# Reading the interface between a minibinder and a TetR family regulator

The target, a bacterial TetR family transcriptional regulator: MARLQKSLEKKDRLLQATISLVNNNGFHAAPMSKIAKMAQVSPATIYLYFENKQDLVNQAYLNVKADFTSYIFKSETAHLPLKTAFERIWRAIFNYKLANRANALFLAQCDSTPMIDKTIRNQGIKHLEPLLELWEKGKKENLIKPLSNYLLYGFTINPIAFLILMDERGSYQINNTIIDQAFETAWQSIKV

The starting design, a 63-residue minibinder: MKKKKKSKKEKEAEELEERFDELMFEEVRKFRKINPDDKEEIFKFAEKLEEKYYKRLEEFKKS

This is the structural model for those sequences.
């Protein structure tokens, strides 16, 4: 038990260090010596547990994806009215990204560059299945416009990242009123 | 603001370190195939190899 727990702690520290260095320096400028130093482990530990740098980044991505989806789908929404179910998921996404900015940035970089291979990326997309199923239900019940998942995501979820970025830059201050307005705008953009 | 420019030597050192990282993964992977269940021996091999590449990198930086 204690040795397994210590090994899991070292692996977690390595994944977090990888996220931080990739965010700040990019994939190519994240040498193993810096990752190990930040994680407070011997560099040899990296080579013991990972097959290559791509494996390390892939596992970091899947770890963050699991954390994200565990958070946003924690509450059961299947018996709620459609708008209420969508609002809970939408606010969970907003709250996660606001509270976990390093993870959110890392996911955005993985999605916008060829850093993650298609197989791993496809595994990540399937974690969003409960949201995709909610949208399909809404279309079948004539509550949501019959738009592609790309458009639904683009008009409702993507703007969250923009708002958070503007808040970080000091260009736009996020408060509960703004969050309420953002959700209602997102809902109005896709409702029938 | 003021940007620090990397010298040619610093860029070459970064490239060398990246190549050493790739070699480290490859060599440890090969060693693990031969010694699949000896985690302690794999770790000792990786430590010795890392020390060797670290010394080579430091010598390059100082040359």
């Amino acid at each position: 038990m204690a040795r397994l727990q210590k090994s899991l702690e070292k692996k977690d520290r390595l994944l977090q260090a990888t996220i931080s260095l990739v965010n700040n320096n990019g994939f190519h400028a994240a040498p193993m010596s810096k990752i190990a130093k930040m994680a407070q482990v011997s560099p040899a530990t990296i080579y013991l547990y990972f097959e290559n740098k791509q494996d390390l980044v892939n596992q970091a991505y899947l770890n963050v994806k699991a954390d994200f989806t565990s958070y946003i789908f924690k509450s059961e929404t299947a018996h709620l009215p459609l708008k209420t179910a969508f609002e809970r998921i939408w606010r969970a996404i907003f709250n996660y990204k606001l509270a976990n900015r390093a993870n959110a940035l890392f996911l955005a970089q993985c999605d916008s560059t060829p850093m993650i291979d298609k197989t791993i990326r496809n595994q990540g997309i399937k974690h969003l299945e409960p949201l995709l199923e909610l949208w399909e239900k809404g279309k079948k019940e004539n509550l949501i416009k019959p738009l592609s998942n790309y458009l639904l995501y683009g008009f409702t979820i993507n703007p969250i990242a923009f708002l958070i970025l503007m808040d970080e830059r000091g260009s736009y201050q996020i408060n509960n009123t703004i969050i309420d307005q953002a959700f209602e705008t997102a809902w109005q953009s896709i409702k029938v | 603001m003021k940007k620090k420019k990397k010298s040619k030597k610093e860029k070459e050192a970064e490239e060398l370190e990246e190549r050493f990282d790739e070699l480290m993964f490859e060599e440890v992977r090969k060693f693990r195939k031969i010694n699949p269940d000896d985690k302690e021996e794999i770790f000792k091999f990786a430590e010795k190899l890392e020390e060797k590449y670290y010394k080579r990198l430091e010598e390059f930086k100082k040359s």

The site runs along two stretches of the target, H28 to S33 and S42 to K53, each a mix of helix and loop. The binder's first helix lies across both, while its second meets the target's S42, P43, A44 and L48. All structures and binding outcomes here are computed by a model rather than measured.

## 1. F43->Y

Binder F43, in the second helix, rests against target S42 and A44. Adding a hydroxyl is computed to be neutral, so phenylalanine stays. The tyrosine keeps both contacts and hydrogen-bonds to S42, but binder D21 loses its hydrogen bond to target Y47. The gain and loss may cancel.

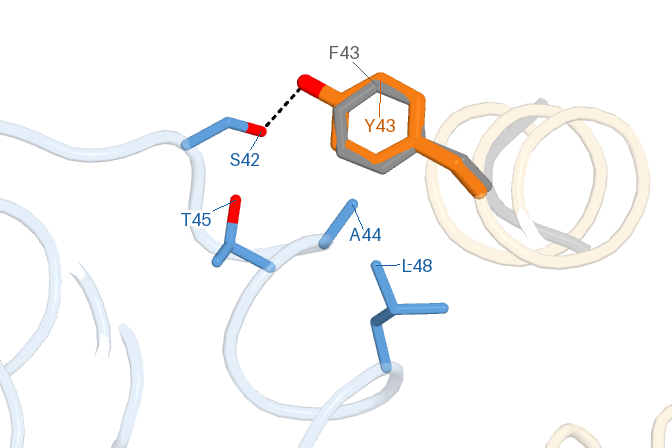
F43->Y beside target S42, A44, T45 and L48, with the old side chain gray, the new one orange and the target's residues blue. Only one of the repeated predictions is pictured each time, with dashes for its possible hydrogen bonds; the text follows the consensus of the predictions, so the two can differ.

## 2. M24->I

In the first helix, binder M24 leans on target Y47. The mutation is computed to be favorable, and this variant becomes the best design so far. Isoleucine meets the same tyrosine, and binder R29 now also packs against target E51. A branched, less flexible side chain may offer the ring a firmer hydrophobic surface.

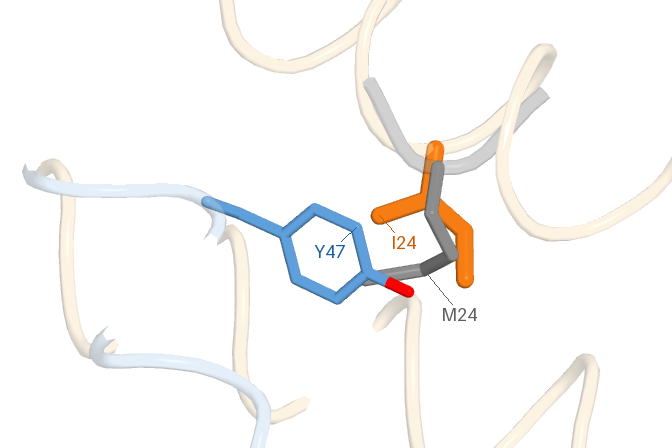
M24->I next to target Y47.

## 3. I24->N

The binder's new I24, against target Y47, gives way to a polar residue of similar size. This is computed to be strongly unfavorable, leaving no reliable binding pose. Methionine and isoleucine both serve here, so the position probably needs a nonpolar side chain; an amide is costly to bury without hydrogen-bond partners.

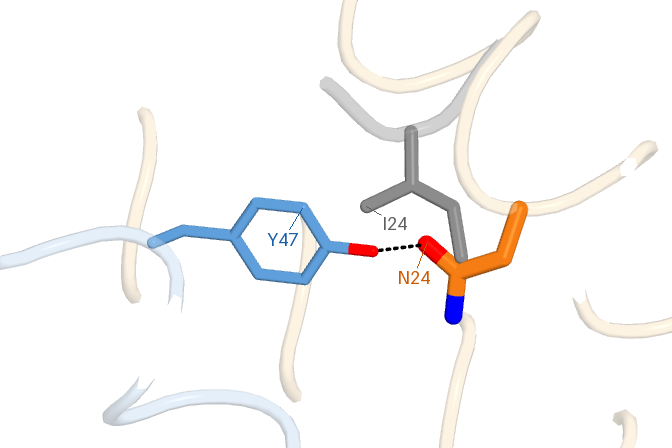
I24->N next to target Y47.

## 4. K39->T

Binder K39, in the second helix, only grazes target L48 in the best design so far. Threonine is computed to be unfavorable, and lysine is kept. T39 does pack against L48, so the contacts do not explain the loss.

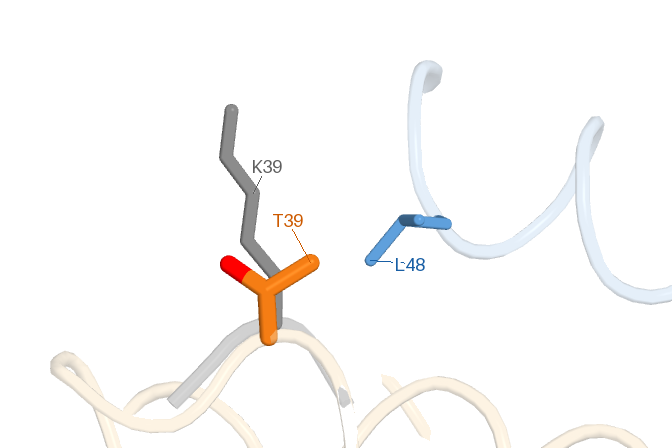
K39->T beside target L48.

## 5. R32->P

From the first helix, binder R32 hydrogen-bonds to the backbone of target Y47 and L48 and forms a salt bridge with E51. The computed effect of proline is very unfavorable, and the model can no longer place the binder with confidence. Proline cannot supply those polar interactions, and with no backbone NH it may also disrupt the helix. This variant cannot separate the two effects.

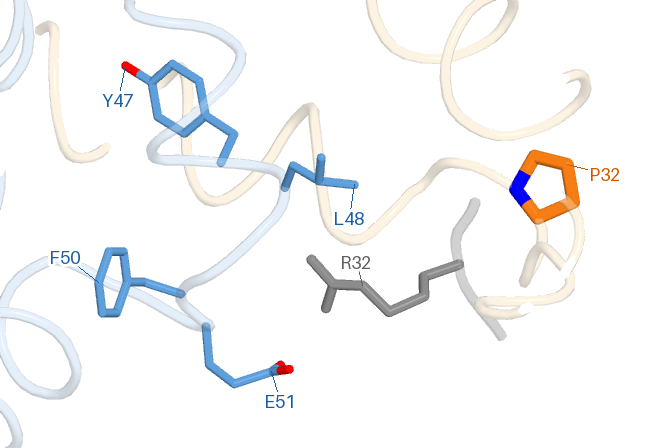
R32->P, overlaid on the earlier design's pose, with target Y47, L48, F50 and E51.

## 6. E50->V

Binder E50, in the second helix, lies against target P43. Valine proves heavily unfavorable in the computation, with no dependable pose. Glutamate's methylenes can cover a proline ring while its charge stays in water. Valine may be too short for that, and it is also a poorer helix former.

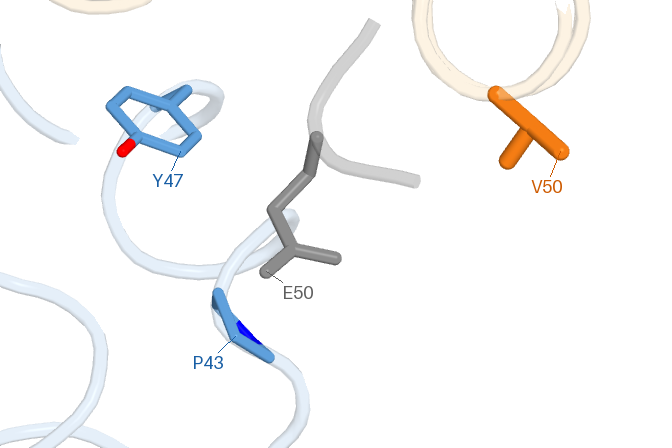
E50->V, superimposed on the earlier design's pose, with target P43 and Y47.

## 7. I42->V

This mutation trims one carbon from binder I42, which contacts target L48 from the second helix. It is computed to be sharply unfavorable, and no convincing complex emerges. The missing carbon may be needed to reach L48 or to brace the binder's own helices, though one contact hardly explains so large an effect.

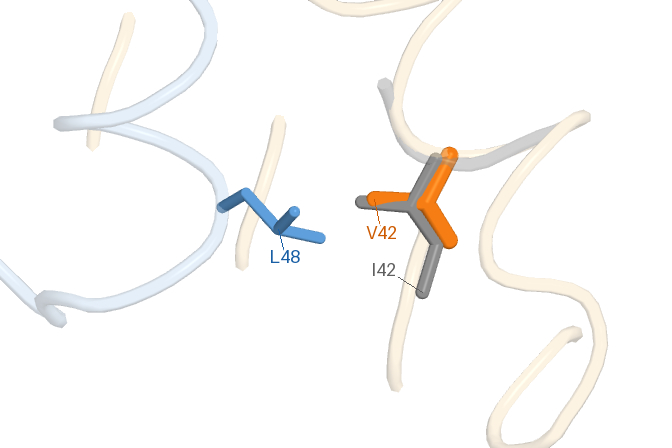
I42->V, placed on the earlier design's pose, beside target L48.

## 8. K3->R

Binder K3, in the N-terminal loop, just brushes the target's N24 and N25. The computed outcome is essentially unchanged, and lysine remains. The arginine makes no lasting contact with the target, suggesting that the original touch contributes little.

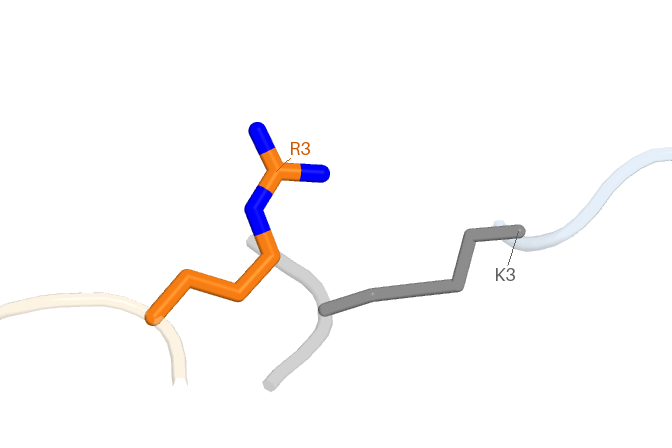
K3->R, with the old binder overlaid on the new pose and no target residue near enough to draw.

## 9. F25->Y

Binder F25, in the first helix, sits among target M32, I46, Y47, F50, E51, N52 and K53. The added hydroxyl is computed to be highly unfavorable, and the binder's placement becomes uncertain. The ring probably fills a snug pocket that has no room, or no polar partner, for an oxygen at its tip.

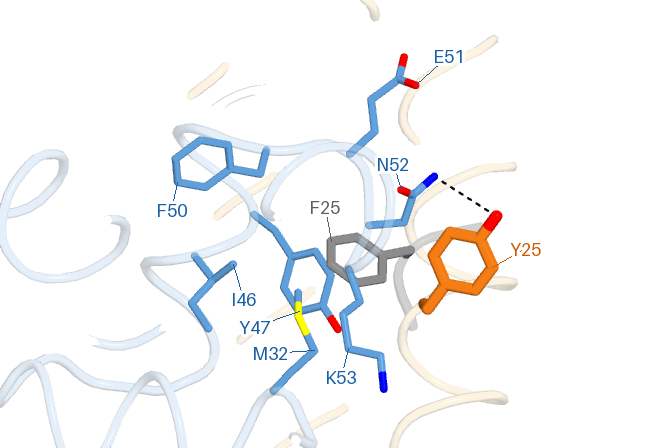
F25->Y among target M32, I46, Y47, F50, E51, N52 and K53.

## 10. E18->L

Binder E18, in the first helix, hydrogen-bonds to target H28. Leucine is computed to be favorable, and it joins I24 in the best design so far. The hydrogen bond is gone, and L18 packs instead on target A29 and P31; elsewhere, binder F43 loses touch with target S42. Covering the nonpolar alanine and proline is probably worth more than a hydrogen bond that competes with water.

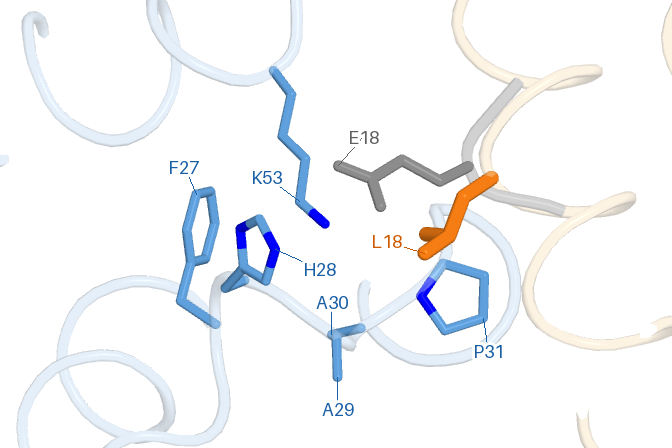
E18->L near target F27, H28, A29, A30, P31 and K53.

## 11. E41->K

This variant reverses the charge of binder E41, a second-helix residue with no steady hold on the target. The reversal is computed to make no real difference and is not kept. Lysine does not engage the target either, which likely explains why either charge will do.

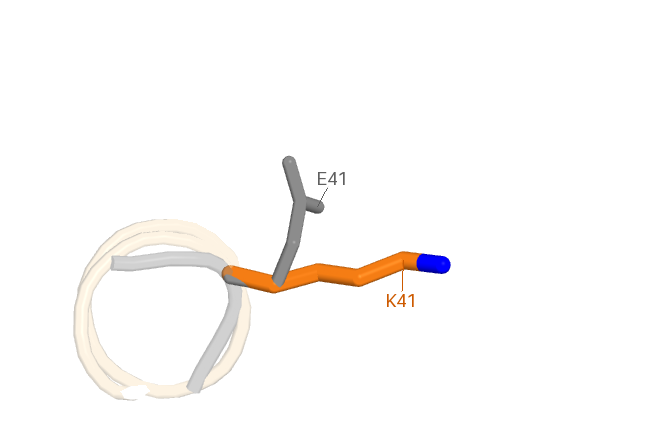
E41->K, with no target residue close enough to show.

## 12. D37->N

Binder D37 lies in the loop between the helices and has no regular target partner. Removing its charge comes out neutral in the computation, so aspartate stays. N37 is likewise unengaged. Binder L18 loses its contact with target A29, apparently at little cost.

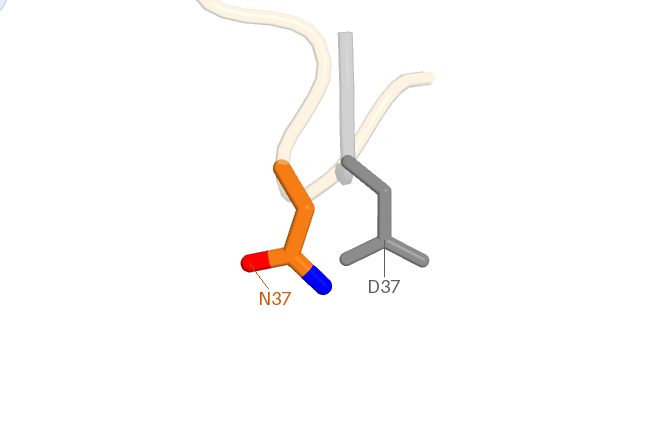
D37->N, with no target residue in drawing range.

## 13. E40->D

Here the side chain of binder E40, in the second helix and without a stable target contact, is shortened. The mutation is computed to be neither favorable nor unfavorable, and it is set aside. D40 does form a salt bridge with the target's R3, but an exposed ion pair near a chain end may be worth little.

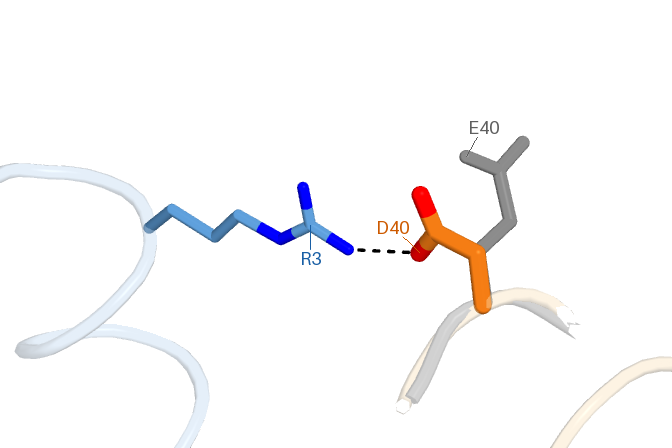
E40->D with target R3.

## 14. E50->V

Valine now replaces binder E50, still against target P43, in the design carrying both I24 and L18. The computed result is again very unfavorable, with no trustworthy pose. L18 does not compensate, and lost reach or a less stable helix remains a plausible cause.

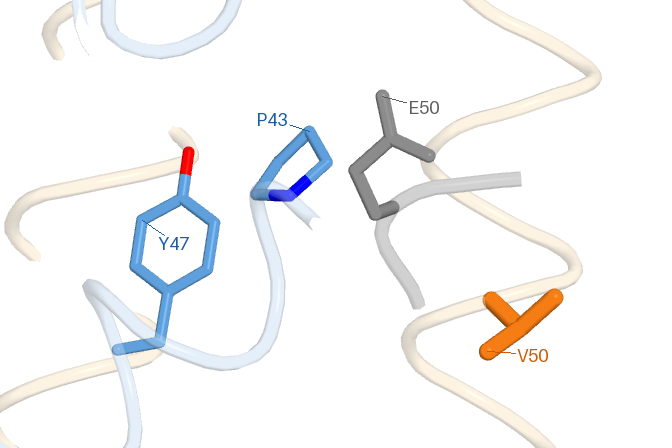
E50->V, laid over the earlier design's pose, with target P43 and Y47.

## 15. K62->N

Binder K62, at the far end of the second helix, makes no consistent contact with the target. Asparagine is computed to leave things about where they are, and it is not adopted. It finds no target partner either, so the swap is probably too peripheral to matter.

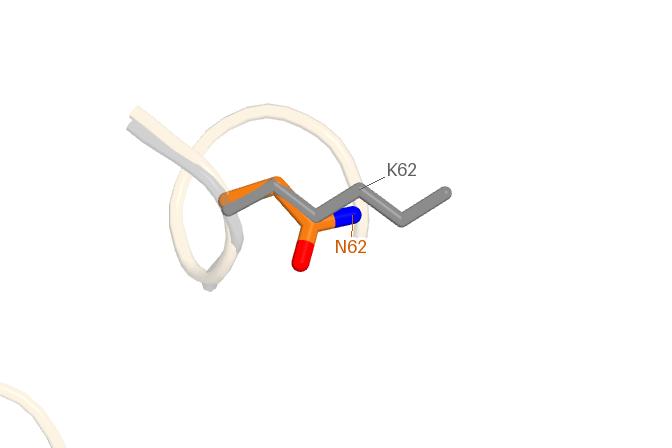
K62->N, with no target residue near enough to appear.

## 16. F25->Y

With L18 in place, tyrosine is tried at binder F25, which still nestles between target M32 and the I46 to K53 stretch. As before, it is computed to be severely unfavorable, and the model settles on no clear pose. The repeat suggests that the difficulty lies with the hydroxyl itself.

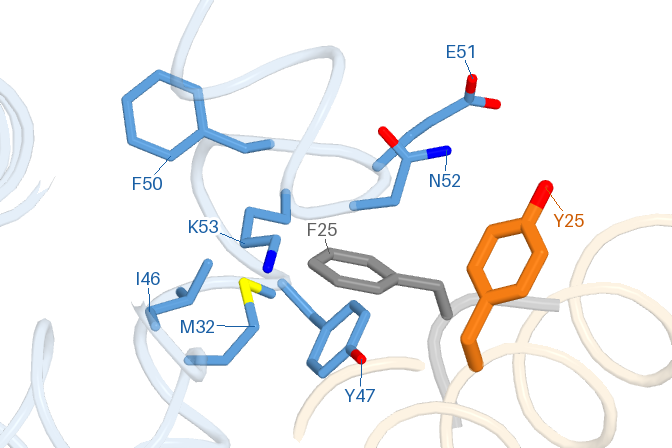
F25->Y surrounded by target M32, I46, Y47, F50, E51, N52 and K53.

## 17. F25->L

Binder F25, in the same target pocket, becomes a smaller residue that is still nonpolar. Leucine is computed to be strongly unfavorable, again without a credible pose. Hydrophobicity alone seems insufficient: leucine probably underfills a space that tyrosine overfills or makes too polar.

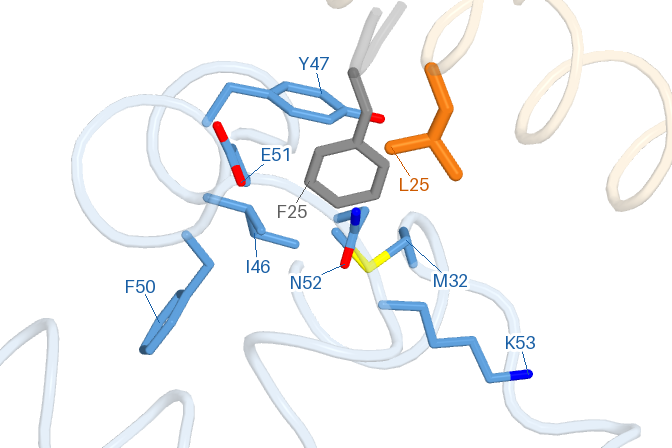
F25->L with target M32, I46, Y47, F50, E51, N52 and K53.

## 18. F43->L

In the best design so far, binder F43 touches target A44 and L48. Leucine is computed to be about equivalent, and phenylalanine is retained. L43 packs only on A44, and binder L18 slips off target A29. Since tyrosine is also tolerated here, this position appears to need only some bulk over A44, whatever its exact shape.

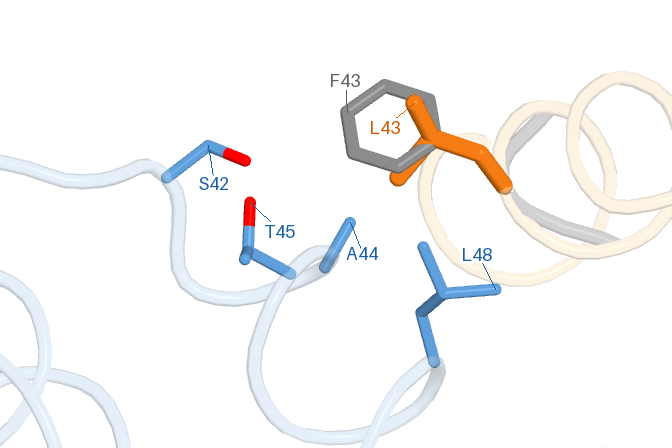
F43->L beside target S42, A44, T45 and L48.

## The resulting design

The best design overall carries M24->I and E18->L: MKKKKKSKKEKEAEELELRFDELIFEEVRKFRKINPDDKEEIFKFAEKLEEKYYKRLEEFKKS

Its predicted binding is much more favorable than that of the starting design, and its interface is modelled with confidence.

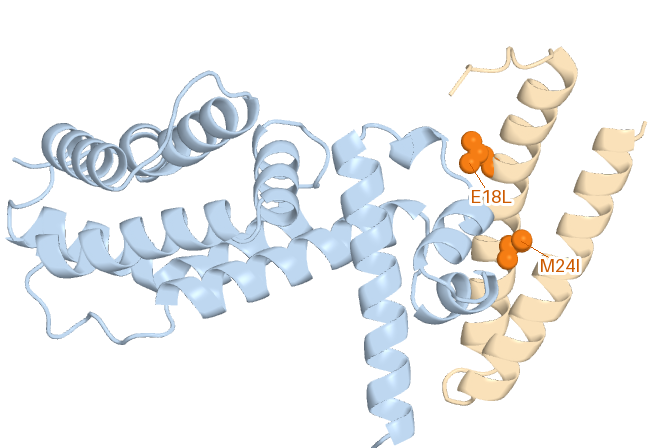
The whole final complex, with the target pale blue, the binder pale orange and the side chains that differ from the start as orange spheres.

## What this target wants from a binder

The predictions favor a nonpolar center on the binder's first helix. Position 25 calls for phenylalanine in the pocket around target M32, I46, Y47 and F50, with neither tyrosine nor leucine accepted. Position 24 wants a hydrophobic side chain against target Y47, isoleucine in preference to methionine, and asparagine should be avoided. At position 18, leucine over target A29 and P31 is favored over a glutamate bonded to H28.

Polar contacts border this center. Binder R32 ties into the backbone of target Y47 and L48 and pairs with E51, and it should not become proline. Binder E17, D21 and R29 hydrogen-bond to target S33, to M32 and Y47, and to E51, respectively, though none is tested by mutation.

On the second helix, the predictions favor keeping I42 and K39 by target L48 and E50 over target P43; the shorter, beta-branched replacements tried all lose ground. Binder position 43 accepts phenylalanine, tyrosine or leucine, and the polar swaps at 3, 37, 40, 41 and 62 change little. Here, predicted gains come from nonpolar side chains at the interface, while a new hydrogen bond or salt bridge at its edge brings no net benefit.